# Mutating a minibinder against UPF0122 protein HNR45_001064

The target was the UPF0122 protein HNR45_001064 from Negativicoccus succinicivorans, or possibly one domain of it. Its modelled binding site was mostly helical, with leucines and aromatic residues lying among charged and polar side chains.

Target sequence: MELKKLVWHGELLATYGALLAERPRQCMELYYNDDYTLAEIADRLGVSRQAVHDNLQRALRDLEQYEAALKLVEDQKRRREVMARMEGDLPPAFLQKWQTEWKILSGKESTWHLKV

Starting binder, 65 residues in three helices: SSLEEIIEDNAKMFLHAQLVFGGNKSPDEIKDAAYRFVSIFVGRELTEEDKRMVDDKVDELLSYI

A model of the two together, with the target as the first chain:
């Protein structure tokens, strides 16, 4: 099924999209997130349809290479389980330290993103 | 080992969070955060060897991006 591939590519884009070069990333976002056709993407970006196709293929190759090396999407369930254990097993003061470090590192206020 | 797993899980968690939420932290900032988090999880101060294990894992993960 092509739906499973579509979902998988979307998950890769959501995880690793920031690592893509700008044009391949723009093409991927329009295609997978906004459901644009190659022709519509080409028109919107002012490039040929072949250039859009080439950018999508480059992006997919790079996304698959990142996942092959890092496994962040594949390992996400295990990491969620580790975080849930920490929340249940550690004193609240330790969880507060974690939230503080998370805010410093990410620049975002967080209430412990175990599900996201 | 258990310590190695804790280090890997923490390093991947910070890297994943930075990629998804758009952090601009340097490798050293990621390592410093990882030292503190691993120390909290294991309930003790990290030795120099512990910090080297964190450094090596973070460097390995970053080498792929």
């Amino acid at each position: 099924m092509e739906l499973k591939k579509l979902v998988w590519h979307g998950e890769l884009l959501a995880t690793y999209g920031a690592l893509l070069a700008e044009r391949p990333r723009q093409c991927m976002e329009l295609y997978y997130n906004d459901d644009y056709t190659l022709a519509e993407i080409a028109d919107r970006l002012g490039v040929s349809r072949q250039a859009v196709h080439d950018n999508l293929q480059r992006a997919l190759r790079d996304l698959e290479q990142y996942e092959a090396a890092l496994k962040l999407v594949e390992d996400q369930k295990r990491r969620r389980e580790v975080m849930a254990r920490m929340e249940g097993d550690l004193p609240p003061a330790f969880l507060q330290k974690w939230q503080t470090e998370w805010k410093i590192l990410s620049g975002k206020e967080s209430t412990w993103h175990l599900k996201v | 080992s258990s310590l190695e797993e804790i280090i890997e899980d923490n390093a991947k968690m910070f890297l994943h969070a930075q990629l998804v939420f758009g952090g601009n932290k340097s490798p050293d900032e990621i390592k410093d955060a990882a030292y503190r988090f691993v120390s909290i999880f294991v309930g003790r101060e990290l030795t120099e060897e512990d910090k080297r294990m964190v450094d090596d894992k973070v460097d390995e993960l970053l080498s792929y991006i």

All structures and binding outcomes here were computed, and none was checked by experiment. Each candidate was a single mutation of the running best, initially the starting binder.

## I65→A

The binder's terminal residue, I65, rested against target L19 and Y66. I65→A left the predicted hold on the target far looser than that of the running best. The candidate could not be placed reliably, so the explanation is a guess: alanine was probably too short to cover this hydrophobic patch.

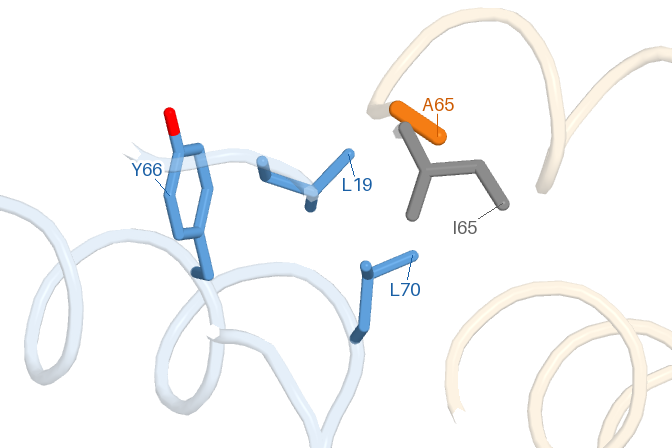
I65→A, with the old side chain in gray, the new one in orange and target L19, Y66 and L70 in blue. Only one of the repeated predictions is pictured each time, with dashes for its possible hydrogen bonds; a bond that most other predictions lack is treated as absent in the text.

## Y64→A

Binder Y64, in helix 3, lay against target A69 and L70. When Y64→A was introduced, binding was predicted to weaken greatly. No trustworthy bound arrangement emerged, but losing the ring plausibly removed important packing.

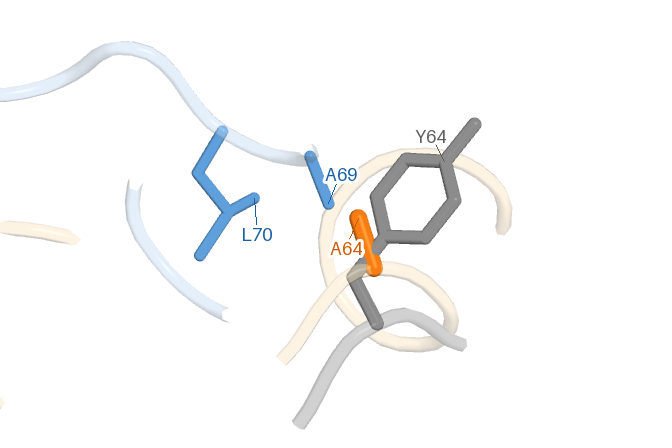
Y64→A, overlaid on the earlier design's pose, beside target A69 and L70.

## K25→M

K25, in a binder loop, touched target L105. The K25→M candidate roughly matched the running best in predicted affinity and was not kept. Methionine also reached L105, suggesting that either long side chain could supply this contact.

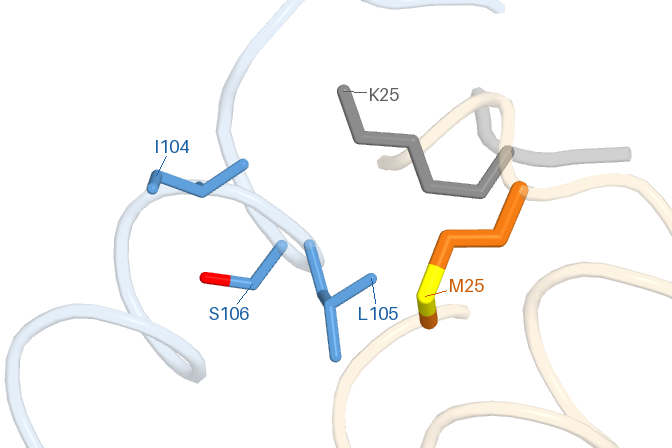
K25→M near target I104, L105 and S106.

## A17→E

Binder A17, in helix 1, sat against target W102. For A17→E, the prediction was improved binding, and this candidate became the running best. Glutamate kept the W102 contact and formed salt bridges with target K108 and K115, while some packing shifted elsewhere. A longer side chain probably made better use of the space, though this comparison could not separate size from charge.

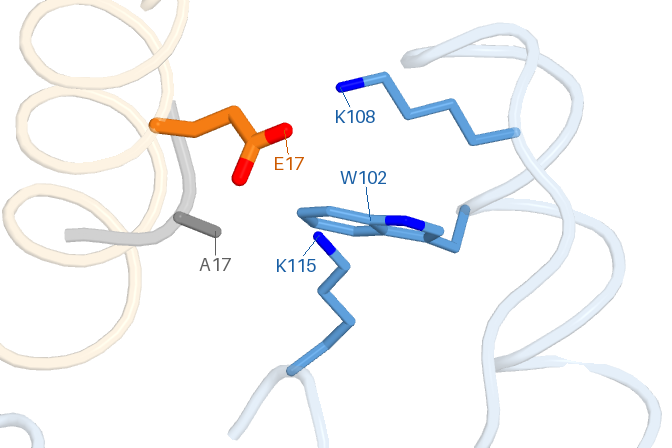
A17→E with target W102, K108 and K115.

## M13→E

In the running best, M13 of binder helix 1 contacted target W102. M13→E brought essentially no change in computed binding, so methionine stayed. Glutamate paired with target R79 and touched M83, perhaps trading one useful interaction for another.

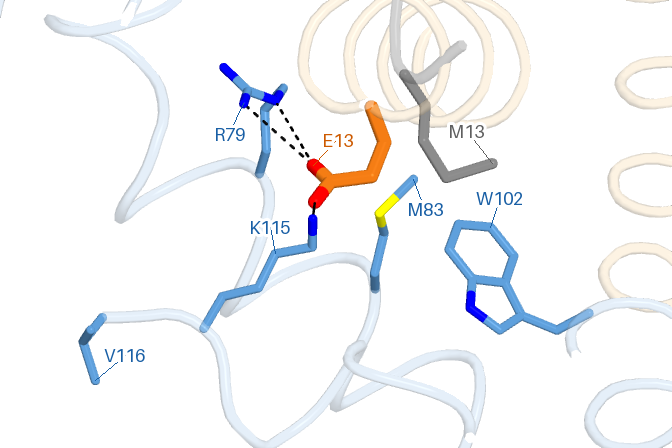
M13→E among target R79, M83, W102, K115 and V116.

## E17→Y

Binder E17 lay against target W102 and paired with K108 and K115. E17→Y left the modelled hold about as it was, and glutamate was retained. Tyrosine contacted target W102 and S106 without the salt bridges, suggesting that this position rewarded a side chain larger than alanine and did not require a charge.

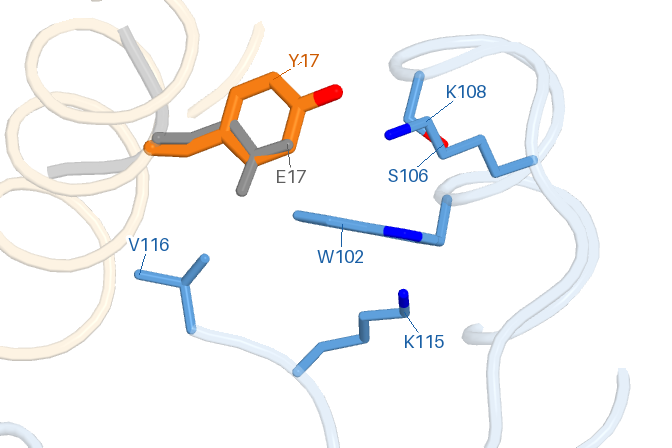
E17→Y with target W102, S106, K108, K115 and V116.

## F41→W

F41, in binder helix 2, met target M83, F94 and W112. With F41→W introduced, binding was expected to stay about the same, and the mutation was set aside. Tryptophan touched the same residues, so this hydrophobic surface apparently accepted either ring.

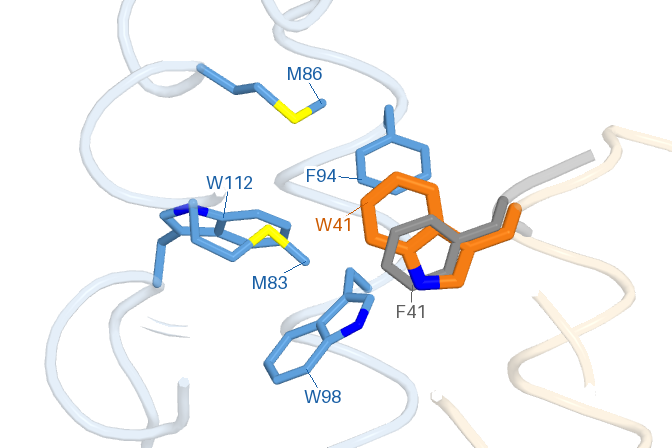
F41→W beside target M83, M86, F94, W98 and W112.

## L15→F

Binder L15, in helix 1, leaned on target L72. The L15→F candidate fell far below the running best in predicted affinity. Its placement was too uncertain to read contacts from, but a rigid ring may not have fitted the space that leucine occupied.

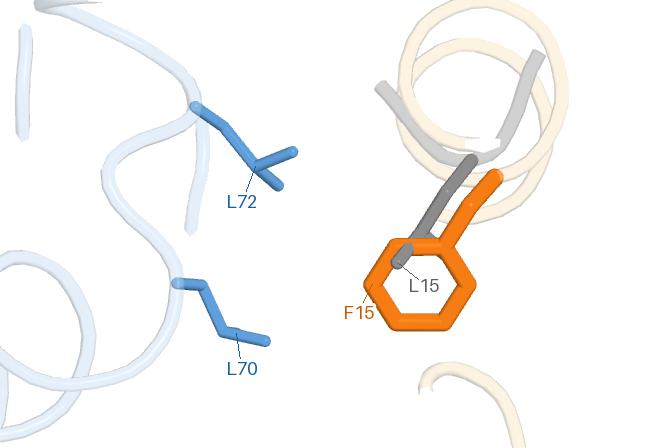
L15→F near target L70 and L72.

## D50→E

D50, in binder helix 3, had no consistent contact with the target. The binding prediction for D50→E was essentially unchanged, and aspartate stayed. Glutamate found no lasting partner either, as might be expected of a conservative swap away from the interface.

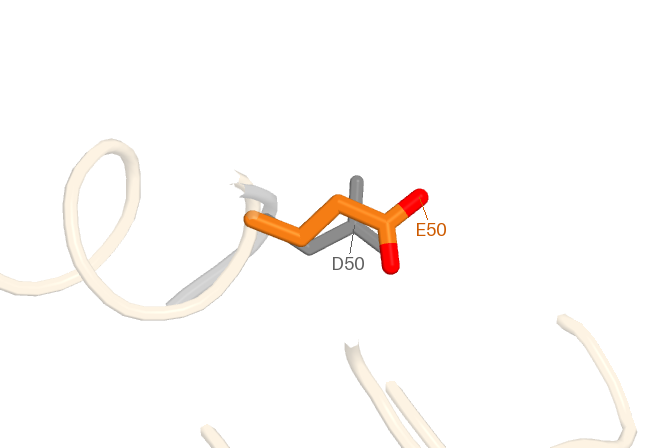
D50→E, with no target residue near enough to show.

## F21→Q

F21, in binder helix 1, only grazed target K108 and K115. F21→Q was a predicted improvement on the running best and was carried forward alongside A17→E. Glutamine hydrogen-bonded to the backbone of target S106, although binder E17 lost its salt bridge to K115. An amide probably suited this polar helix end better than a poorly packed ring.

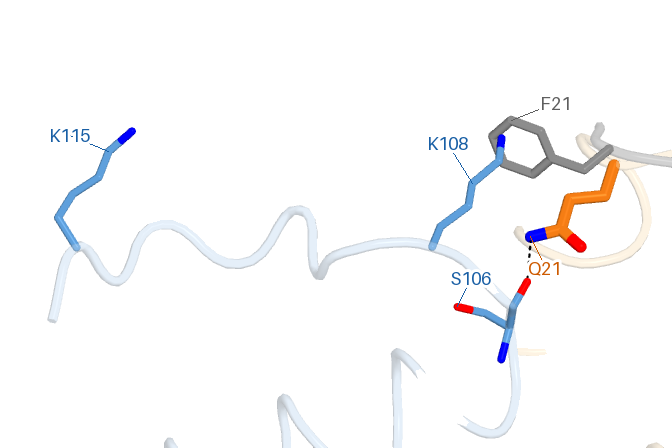
F21→Q with target S106, K108 and K115.

## F14→V

Binder F14, also in helix 1, rested on target L105. F14→V made the predicted hold far tighter, and it joined A17→E and F21→Q in the running best.

Valine still touched L105, and the contact changes appeared at its neighbours. Binder H16 gained a hydrogen bond to target T15, and binder Q21 gained one to the backbone of target L105. Binder E17 also reached L105 while giving up its salt bridge to target K108. The smaller side chain may have let helix 1 settle more favorably against the target.

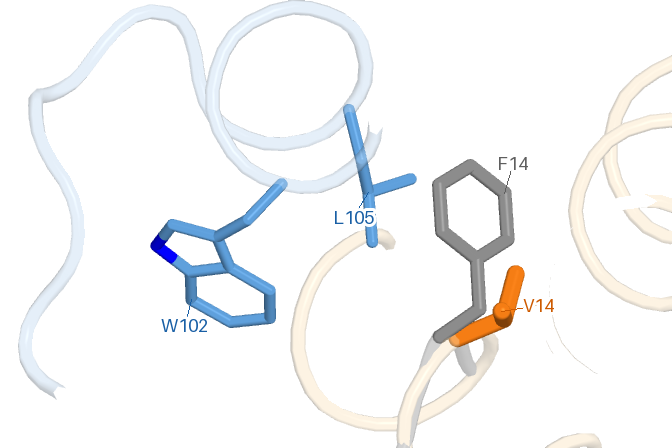
F14→V beside target W102 and L105.

## H16→Q

H16, in binder helix 1, hydrogen-bonded to target T15 and lay against L72 and Q76. When H16→Q was introduced, predicted binding stayed about level, so histidine remained. Glutamine preserved those interactions and added a hydrogen bond to target Q76, apparently serving as an equivalent polar partner.

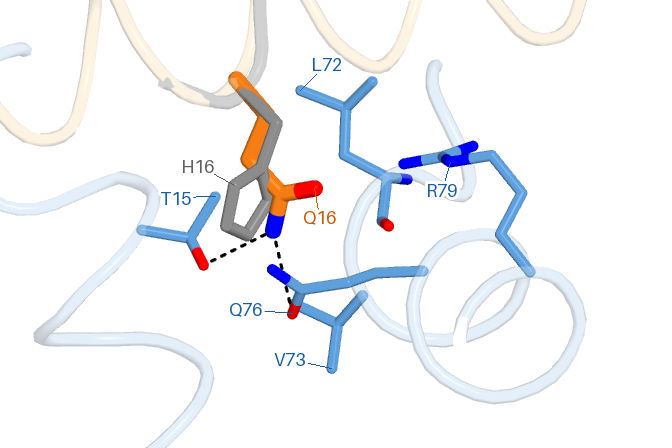
H16→Q among target T15, L72, V73, Q76 and R79.

## I40→S

Binder I40, in helix 2, contacted target F94, K97 and E101. The I40→S candidate had about the same computed affinity as the running best and was not adopted. Serine reached only K97, which suggests that the lost packing contributed little.

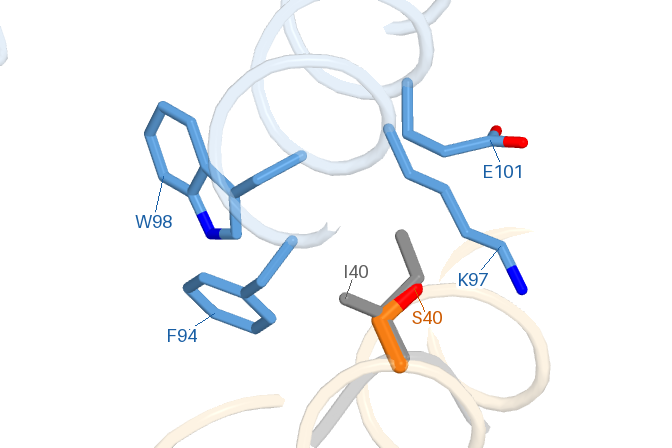
I40→S near target F94, K97, W98 and E101.

## L19→Y

The binder's L19, in helix 1, nestled against the target's Y16 and L19. For L19→Y, the prediction was weaker binding than the running best. Tyrosine kept the contact with target L19 but met L72 in place of Y16. The longer ring probably sat less well in this hydrophobic patch.

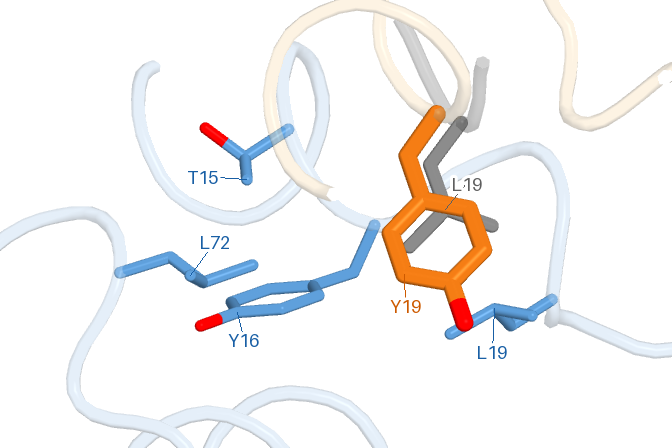
Binder L19→Y with target T15, Y16, L19 and L72.

## A33→G

A33, in binder helix 2, made only glancing contact with target L105. A33→G amounted to no real change in modelled binding, and alanine stayed. Glycine had no persistent target contact, while binder Q18 now touched L105. The methyl group seemed dispensable at the interface.

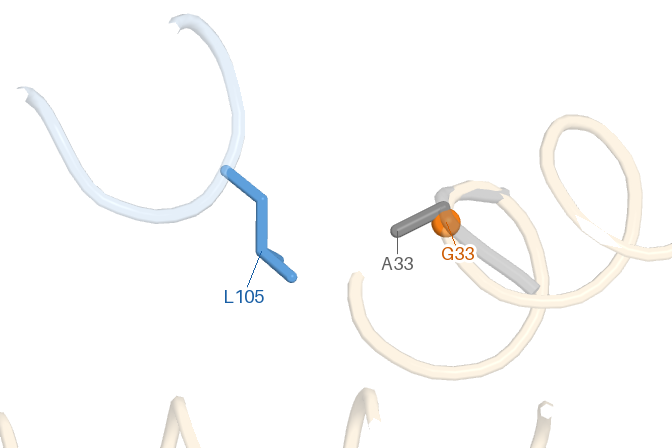
A33→G beside target L105.

## D9→L

Binder D9, in helix 1, was linked to target R79 by a backbone hydrogen bond. With D9→L introduced, binding was predicted to weaken. Leucine packed against target R79, V82 and M83, so the added contacts did not explain the decline. Possibly a negative charge was more useful near target R78 and R79.

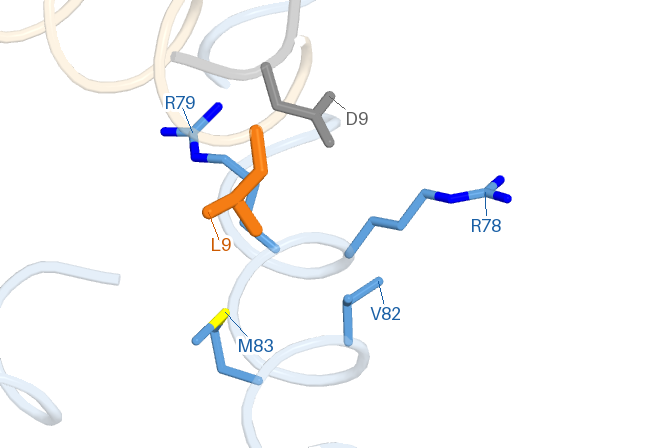
D9→L with target R78, R79, V82 and M83.

## H16→Y

Binder H16 still combined its hydrogen bond to target T15 with packing against L72 and Q76. The H16→Y candidate had lower predicted affinity than the running best. Tyrosine touched the same residues but lost the hydrogen bond. Since glutamine had kept that bond and was tolerated, a polar group at a suitable distance probably mattered.

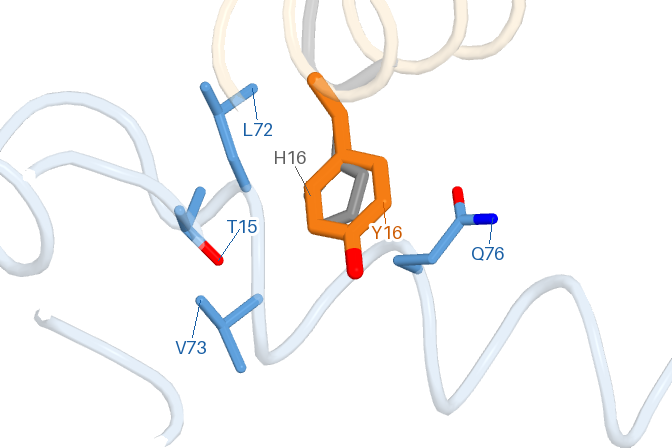
H16→Y near target T15, L72, V73 and Q76.

## L15→H

Binder L15 remained in contact with target L72. L15→H was a large predicted regression from the running best. Histidine merely brushed target L70 and L72, and binder K12 lost its hydrogen bond to the L70 backbone. Together with L15→F, this suggested a snug nonpolar site that suited leucine's shape better than a flat ring.

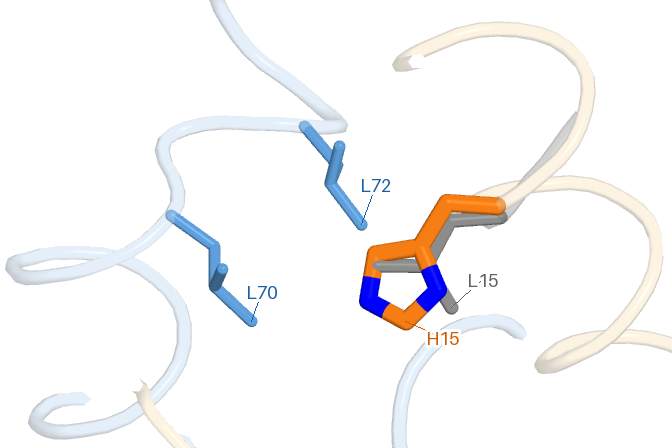
L15→H beside target L70 and L72.

## The resulting design and what this target wants

The best design overall carried A17→E, F21→Q and F14→V, and its predicted binding ranked far above that of the start, with a confidently modelled interface.

Final sequence: SSLEEIIEDNAKMVLHEQLVQGGNKSPDEIKDAAYRFVSIFVGRELTEEDKRMVDDKVDELLSYI

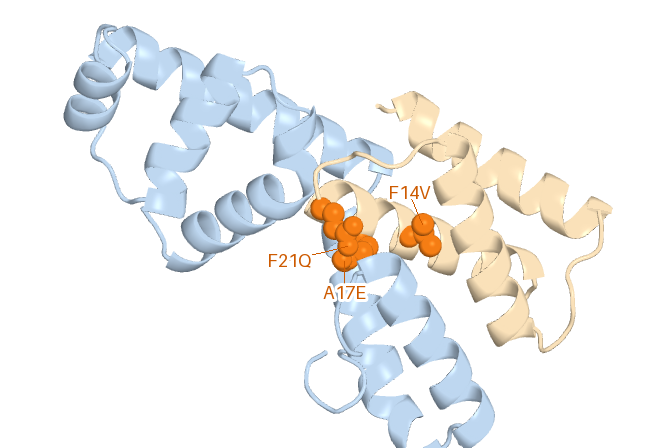
The whole final complex, with the target in pale blue, the binder in pale orange and side chains that differ from the start as orange spheres.

The predictions favored well-fitted hydrophobic side chains on the patch formed by target Y16, L19, Y66, A69, L70 and L72. On the binder, that meant leucines at 15 and 19, tyrosine at 64 and isoleucine at 65. Nearby, they favored histidine or glutamine at binder position 16, each able to hydrogen-bond to target T15.

Around target W102, L105 and S106, the preferred binder residues were a compact valine at 14, something larger than alanine at 17 (glutamate or tyrosine), and a glutamine at 21 that could reach the target's backbone. Binder K12 and R36 formed salt bridges with target D75 and E101, and binder F37 and L61 added packing, but these positions were never mutated. Binder positions 13, 25, 33, 40, 41 and 50 tolerated the substitutions tried.

The predictions argued against trimming binder positions 64 or 65 to alanine, placing phenylalanine or histidine at 15, using tyrosine at 16 or 19, and replacing the aspartate at 9 with leucine.